The starting design is a 75-residue minibinder that lays its second and third helices against a bacterial DNA-binding transcriptional regulator of the ArsR family.

Target sequence: MAQYSAELDGVFVALADPTRRGVIRRLGQGPTSVGDLAREFPMTLPSFMKHVRTLESNGLIHTVKSGRVRTCVLNRERLALVDDWLGEQRRLWEARTDRLERLVTEHLATEHLVAEQPVTEQPVTEQPVTERLIDDPEENR

Starting binder: MSSAEDFFRDLLRDFMPPIKRRLRRSGGRVTNDEAVDYIAQYLRAYGDDEAYDFFVDQYYDDEDEFFALLARFRR

Predicted structure:
């Protein structure tokens, strides 16, 4: 749990900047040199390099040096941490929403059965409505 | 490689005149980052792509060493 939190935090920090998201998007199309990346972004070289170092230090990219060229490569596994976390949050929300929908549908179906009973037949069976049954009259007698 | 330092020395010798003019006008306040940006702009505009790529690589690897050498050329 703690490990997920620290690594996940790093990915969110890396993603919390439009330039860094742009770099990630570009590297999603394939590796490219640091020089080529620097040419593609409208900022000073030192400013751009701070973004590259932030991405590398948080594990979103790595570099490979070949001769006089340093190539940036996207670490796709690190991005999966965010995808996994978001997927889990969505699954939990969907399960909660589905349960609420089922409860509402069952409540409406129970009210339909009660409403069809001749005058005051009681709600039935698997019916919690205890107090609730009591409060809809109505009618009674 | 005989020396990345030799490359930086040659580069700084060739491109320092505009940087020195900027430093003189600003009272010697051009920052290391501003000097790097001037050099990068020159290499993009007037140098070959190989020189630009090599400069970017060496700057990424060891900007402190580059700044130490740059300080000597500021004199």
């Amino acid at each position: 749990m703690a490990q997920y939190s620290a690594e996940l935090d790093g990915v969110f920090v890396a993603l919390a900047d439009p330039t860094r998201r742009g770099v990630i998007r570009r590297l999603g199309q394939g590796p490219t040199s640091v020089g080529d990346l620097a040419r593609e972004f409208p900022m000073t070289l030192p400013s751009f390099m701070k973004h590259v170092r932030t991405l590398e230090s948080n594990g979103l990219i790595h570099t490979v040096k070949s001769g006089r060229v340093r190539t940036c490569v996207l670490n796709r596994e690190r991005l999966a941490l965010v995808d996994d976390w978001l997927g889990e949050q969505r699954r939990l929300w969907e399960a909660r929403t589905d349960r609420l929908e089922r409860l509402v549908t069952e409540h409406l179906a129970t009210e339909h059965l009660v409403a069809e009973q001749p005058v005051t037949e009681q709600p039935v069976t698997e019916q919690p409505v205890t107090e609730r049954l009591i409060d809809d009259p109505e009618e009674n007698r | 490689m005989s020396s990345a330092e030799d490359f930086f020395r040659d580069l700084l010798r060739d491109f320092m005149p505009p940087i020195k003019r900027r430093l003189r006008r600003s009272g010697g306040r051009v920052t290391n980052d501003e000097a790097v940006d001037y050099i990068a702009q020159y290499l993009r505009a007037y140098g070959d792509d190989e020189a630009y790529d090599f400069f970017v690589d060496q700057y990424y690897d060891d900007e402190d060493e580059f700044f130490a050498l740059l300080a000597r050329f500021r004199r």

The binder's helix 2 rests against target Thr44, Leu45 and Pro46. Helix 3 continues across target Val34, Leu45 and Met49, and its acidic side chains pair with target Arg39, Lys65, Arg68 and Arg70. All structures and effects on binding here are computed, judged from a model's assessment of the interface rather than measured. Each candidate carries substitutions in the binder and is compared with the baseline, the best design so far.

The first candidate changes aspartate 33 to asparagine and glutamate 63 to methionine, and predicted affinity is lower. Asn33 still lies against target Pro46, but Met63, in helix 4, only grazes target Arg53, where the glutamate formed a salt bridge. Removing two negative charges opposite a basic surface may be the cost, though their effects cannot be separated.

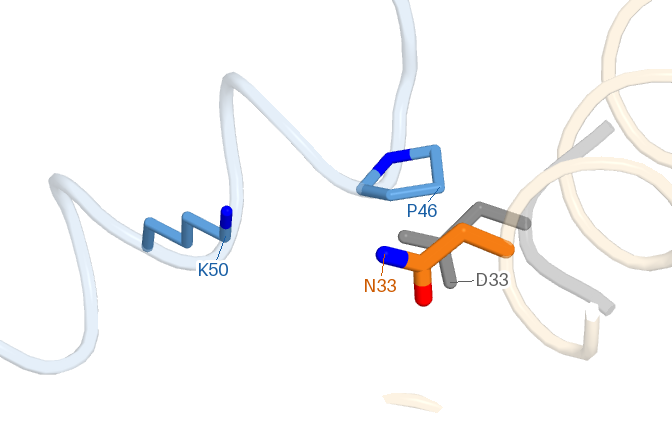
Aspartate 33 to asparagine near target Pro46 and Lys50, with the old side chain gray, the new one orange and target residues blue. These views use one predicted model apiece and draw its polar contacts as dashes; a bond that most other predictions lack is treated as absent in the text.

Changing arginine 44 to isoleucine and aspartate 61 to glutamate is predicted to improve binding. Ile44 keeps the contact with target Arg39 without bringing a like charge to it. Glu61 pairs with target Arg70, where the aspartate paired with Lys65 too. Elsewhere, binder Val36 reaches target Leu45, and binder Tyr52 gains a hydrogen bond to the backbone of target Gly35. Either substitution could be responsible, and both enter the baseline.

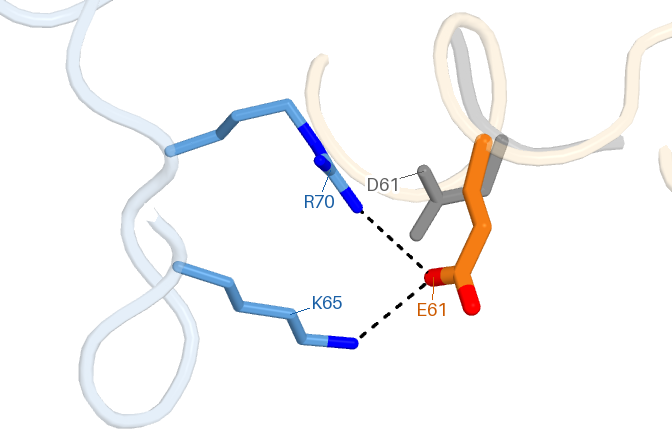
Aspartate 61 to glutamate, with target Lys65 and Arg70.

Phenylalanine 7 to isoleucine with aspartate 33 to lysine gives a large predicted loss. Phe7, in helix 1, only brushed target Arg68, and Asp33 touched target Pro46; now the binder cannot be placed reliably. Repulsion between Lys33 and nearby target Lys50 is one possible cause.

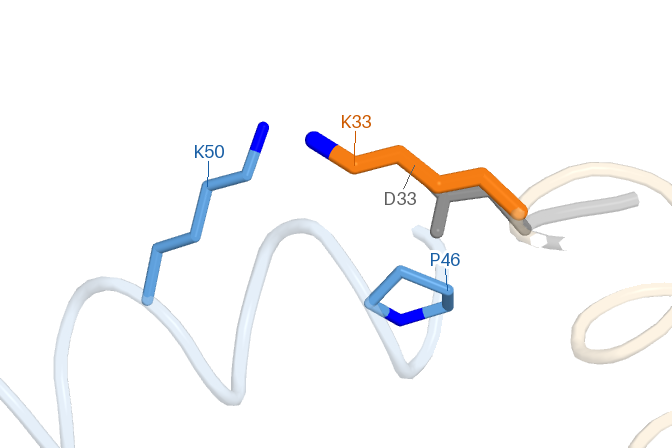
Aspartate 33 to lysine, overlaid on the earlier pose, with target Pro46 and Lys50.

On its own, aspartate 37 to asparagine is predicted to be strongly deleterious. Asp37 sits against target Thr44 and hydrogen-bonds to the backbone of target Leu45, whereas the variant has no dependable placement. A carboxylate is a good partner for a backbone NH, but asparagine can also accept such a bond, so the contacts do not explain so large an effect.

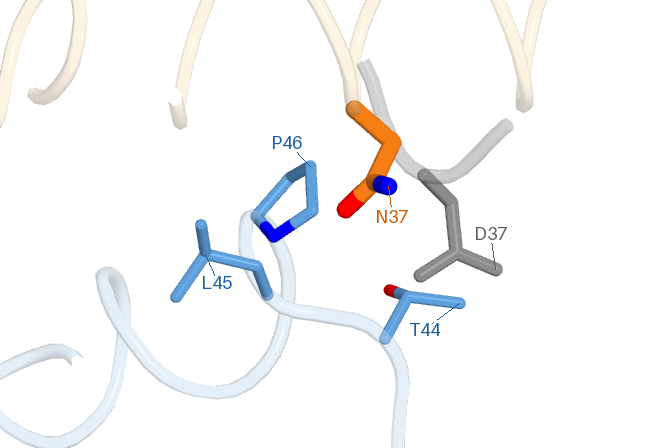
Aspartate 37 to asparagine, with target Thr44, Leu45 and Pro46.

With phenylalanine 7 to valine and glutamate 61 to leucine, predicted affinity is far lower. The model finds no trustworthy arrangement for the complex. Leucine cannot reproduce Glu61's salt bridge to target Arg70, which seems a greater sacrifice than Phe7's faint contact with target Arg68, although neither change is isolated.

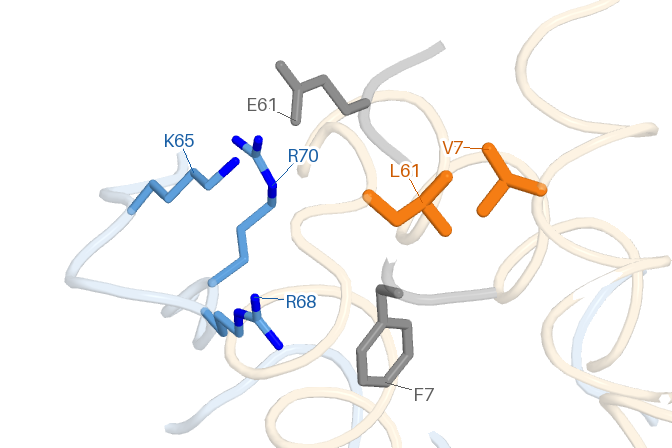
Glutamate 61 to leucine and phenylalanine 7 to valine, overlaid on the earlier pose, with target Lys65, Arg68 and Arg70.

Tyrosine 52 to arginine plus glutamate 61 to proline is predicted to impair binding severely. Again the binder's position becomes uncertain. Tyr52 lay against target Gly35 and Arg39, so an arginine there would face a like charge. Proline gives up the pairing with target Arg70 and may also distort helix 3.

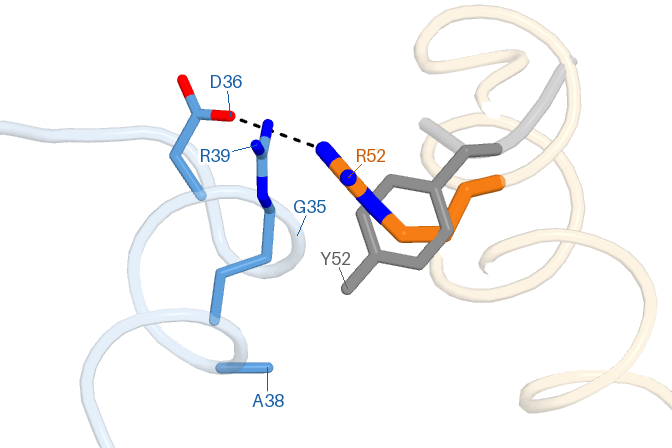
Tyrosine 52 to arginine, with target Gly35, Asp36, Ala38 and Arg39.

The single substitution of tyrosine 60 to serine is inferior by the score. The tyrosine touches target Met49, Val52, Thr63 and Arg70, and hydrogen-bonds to target Glu56 and, through the backbone, Arg53. Serine retains the Met49 contact and hydrogen-bonds to Arg70, while binder Val36 loses target Leu45. A small side chain apparently cannot fill the space that the ring occupies.

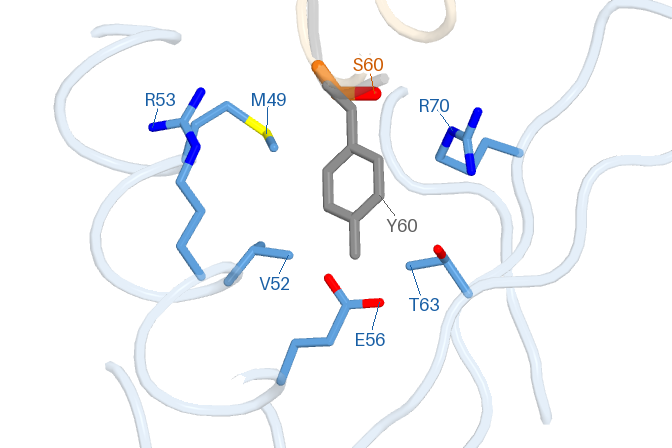
Tyrosine 60 to serine, with target Met49, Val52, Arg53, Glu56, Thr63 and Arg70.

A large predicted loss follows from tyrosine 60 to asparagine with glutamate 61 to aspartate. The binder shifts, leaving Asn60 against target Lys50 and Asp61 without a lasting partner, and contacts from binder Val36, Ile44 and Tyr52 are lost. Aspartate 61 made salt bridges in the starting design, so the missing ring is the likelier cause.

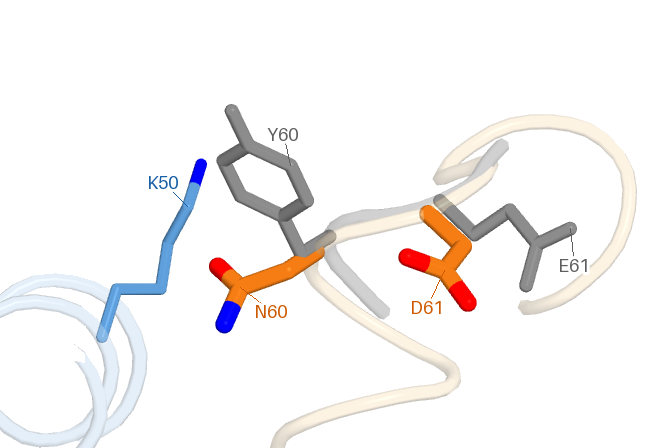
Tyrosine 60 to asparagine and glutamate 61 to aspartate, with the old binder overlaid on the new pose and target Lys50 drawn.

Phenylalanine 7 to alanine together with isoleucine 44 to tyrosine is predicted to be deleterious. Ala7 loses the light touch on target Arg68, while Tyr44 meets target Arg39 as isoleucine did. These small differences do not account for the result.

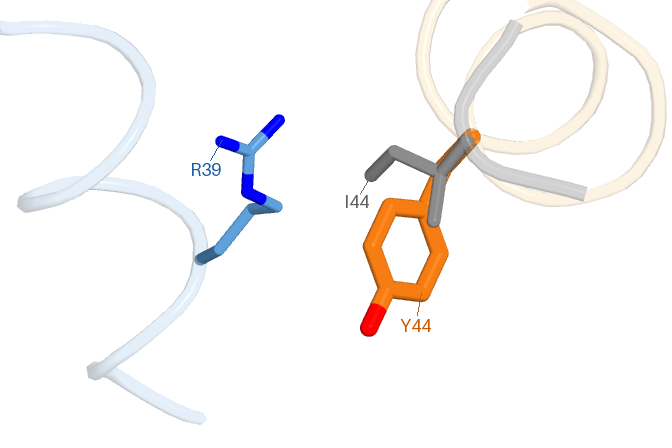
Isoleucine 44 to tyrosine, with target Arg39.

Combining aspartate 37 to asparagine with tyrosine 52 to phenylalanine is predicted to be neutral. Asn37 keeps both the contact with target Thr44 and the bond to the Leu45 backbone. Phe52 still covers target Gly35 and Arg39 but lacks the hydroxyl that bonded to Gly35, and binder Asp53 gains a salt bridge to Arg39. Why Asn37 is tolerated here and not alone is unclear, so its earlier result deserves caution. The baseline stays.

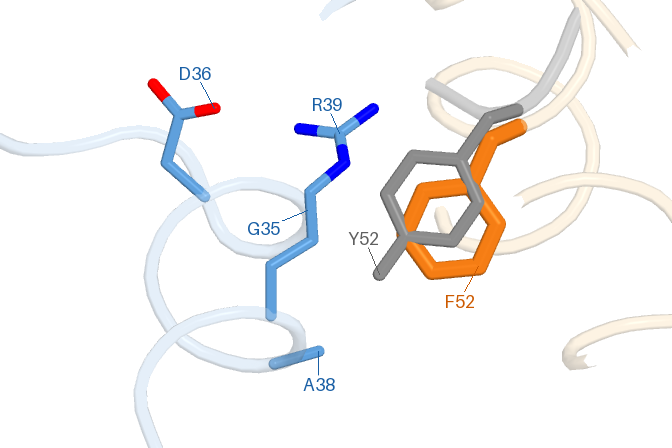
Tyrosine 52 to phenylalanine, with target Gly35, Asp36, Ala38 and Arg39.

Valine 36 to isoleucine with glutamate 63 to aspartate leaves predicted affinity about the same. Ile36 keeps target Pro46 but loses Leu45, the shorter Asp63 no longer reaches target Arg53, and binder Tyr60 gains a hydrogen bond to target Thr63. The Arg53 salt bridge thus appears dispensable here, and neither substitution is kept.

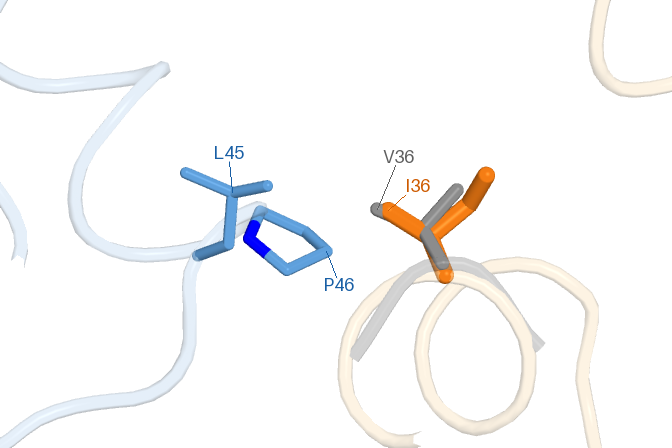
Valine 36 to isoleucine, with target Leu45 and Pro46.

For aspartate 33 to valine and aspartate 49 to glutamate, predicted affinity is lower. Val33 still touches target Pro46, and Glu49 turns a marginal contact with target Arg39 into a salt bridge. However, binder Val36 and Tyr59 both come away from target Leu45, and that lost hydrophobic contact may outweigh the new ion pair.

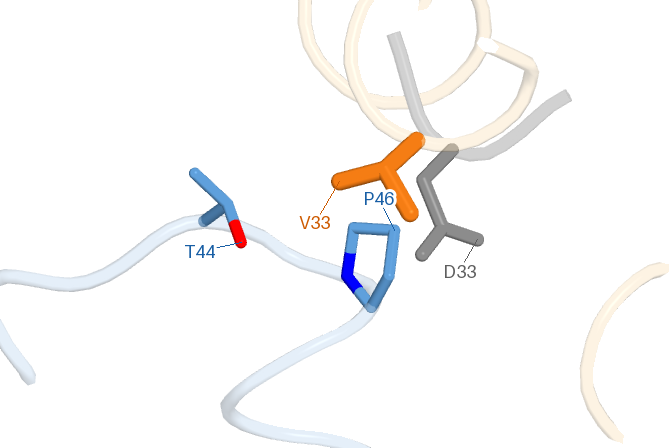
Aspartate 33 to valine, with target Thr44 and Pro46.

Phenylalanine 7 to glutamine with aspartate 33 to leucine is essentially level with the baseline by the score. Gln7 skims target Arg68 as the ring did, and Leu33 takes over the contact with target Pro46. Neither is adopted, but the pair suggests that the aromatic ring at 7 and the charge at 33 are not strictly needed.

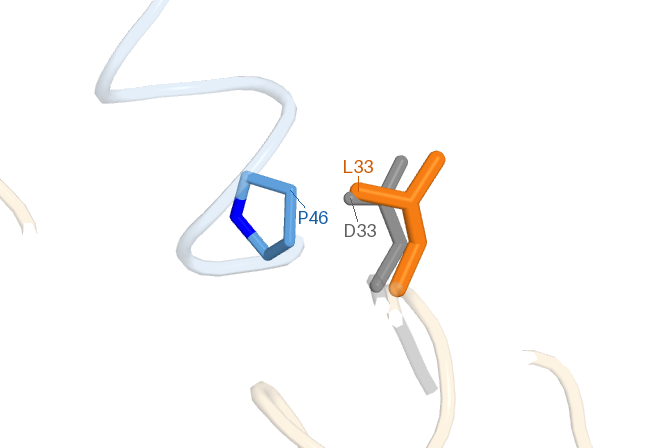
Aspartate 33 to leucine, with target Pro46.

Alanine 4 to glutamate with phenylalanine 7 to aspartate gives a predicted gain. Ala4 had no persistent contact, whereas Glu4 forms a salt bridge with target Lys65. Asp7 replaces a glancing contact with close packing and a salt bridge to target Arg68. Helix 1 now offers acids to a basic patch, a plausible reason for the gain, and both substitutions join the baseline.

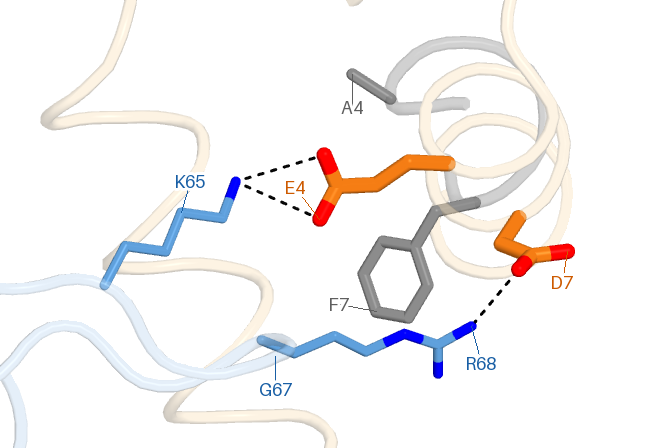
Alanine 4 to glutamate and phenylalanine 7 to aspartate, with the old binder overlaid on the new pose and target Lys65, Gly67 and Arg68 drawn.

Valine 56 to leucine with aspartate 57 to valine is far inferior by the score. No reliable pose remains. Val56 fitted against target Val34, Gly35 and Leu45, where leucine may be too bulky. Asp57 formed salt bridges with target Lys65 and Arg70, which valine cannot do. Either change might suffice.

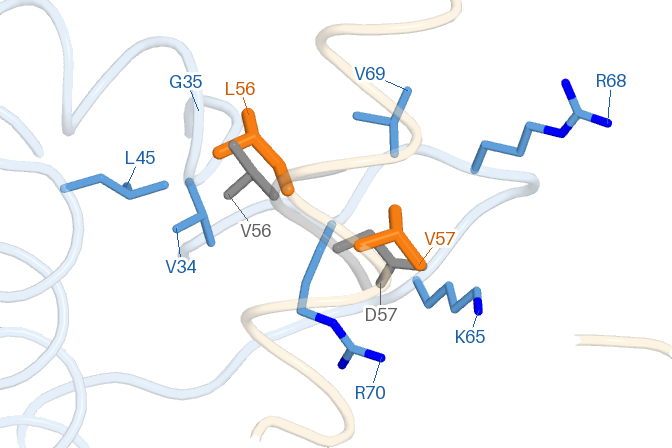
Valine 56 to leucine and aspartate 57 to valine, overlaid on the earlier pose, with target Val34, Gly35, Leu45, Lys65, Arg68, Val69 and Arg70.

Aspartate 49 to tyrosine, alone, is predicted to be beneficial. In the current baseline Asp49, in helix 3, forms a salt bridge with target Arg39, and the tyrosine lies against that arginine instead. A ring can cover an arginine's aliphatic stem or stack with its guanidinium group, which may be worth more than an exposed ion pair. Tyr49 is carried forward.

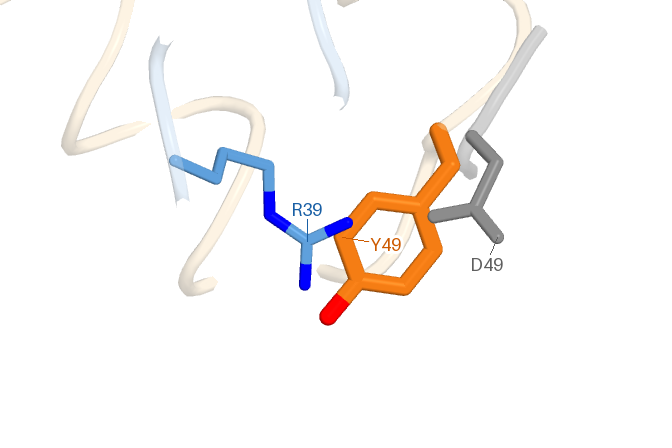
Aspartate 49 to tyrosine, with target Arg39.

The best design overall therefore carries Glu4, Asp7, Ile44, Tyr49 and Glu61. It is far superior to the starting design by the score, and its interface is modelled with confidence.

Final binder: MSSEEDDFRDLLRDFMPPIKRRLRRSGGRVTNDEAVDYIAQYLIAYGDYEAYDFFVDQYYEDEDEFFALLARFRR

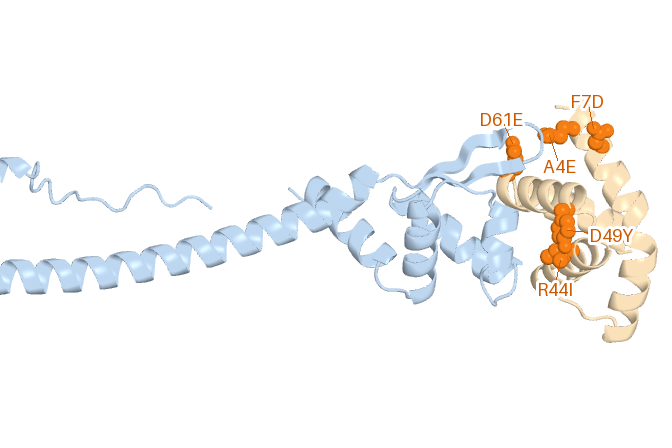
The whole final complex, with the target pale blue, the binder pale orange and side chains that differ from the start as orange spheres.

The predictions favor a hydrophobic center with charges matched around it. Binder Val36, Ala40, Val56 and Tyr59 surround target Leu45, and binder Tyr60 supplies a large aromatic side chain beside target Met49 and Val52. Target Lys65, Arg68 and Arg70 suit acids at binder positions 4, 7, 57 and 61, though the evidence comes from paired substitutions. Target Arg39 is best served here by uncharged neighbors: isoleucine at binder position 44, tyrosine at 49 and an aromatic ring at 52. Aspartate is the safer choice at binder position 37, facing the target's Leu45 backbone, while 33 and 63 allow some variation. The predictions argue against shrinking Tyr60 and, less directly, against crowding position 56, replacing the acids at 57 and 61 with nonpolar residues, or placing positive charges at 33 and 52 near the target's own.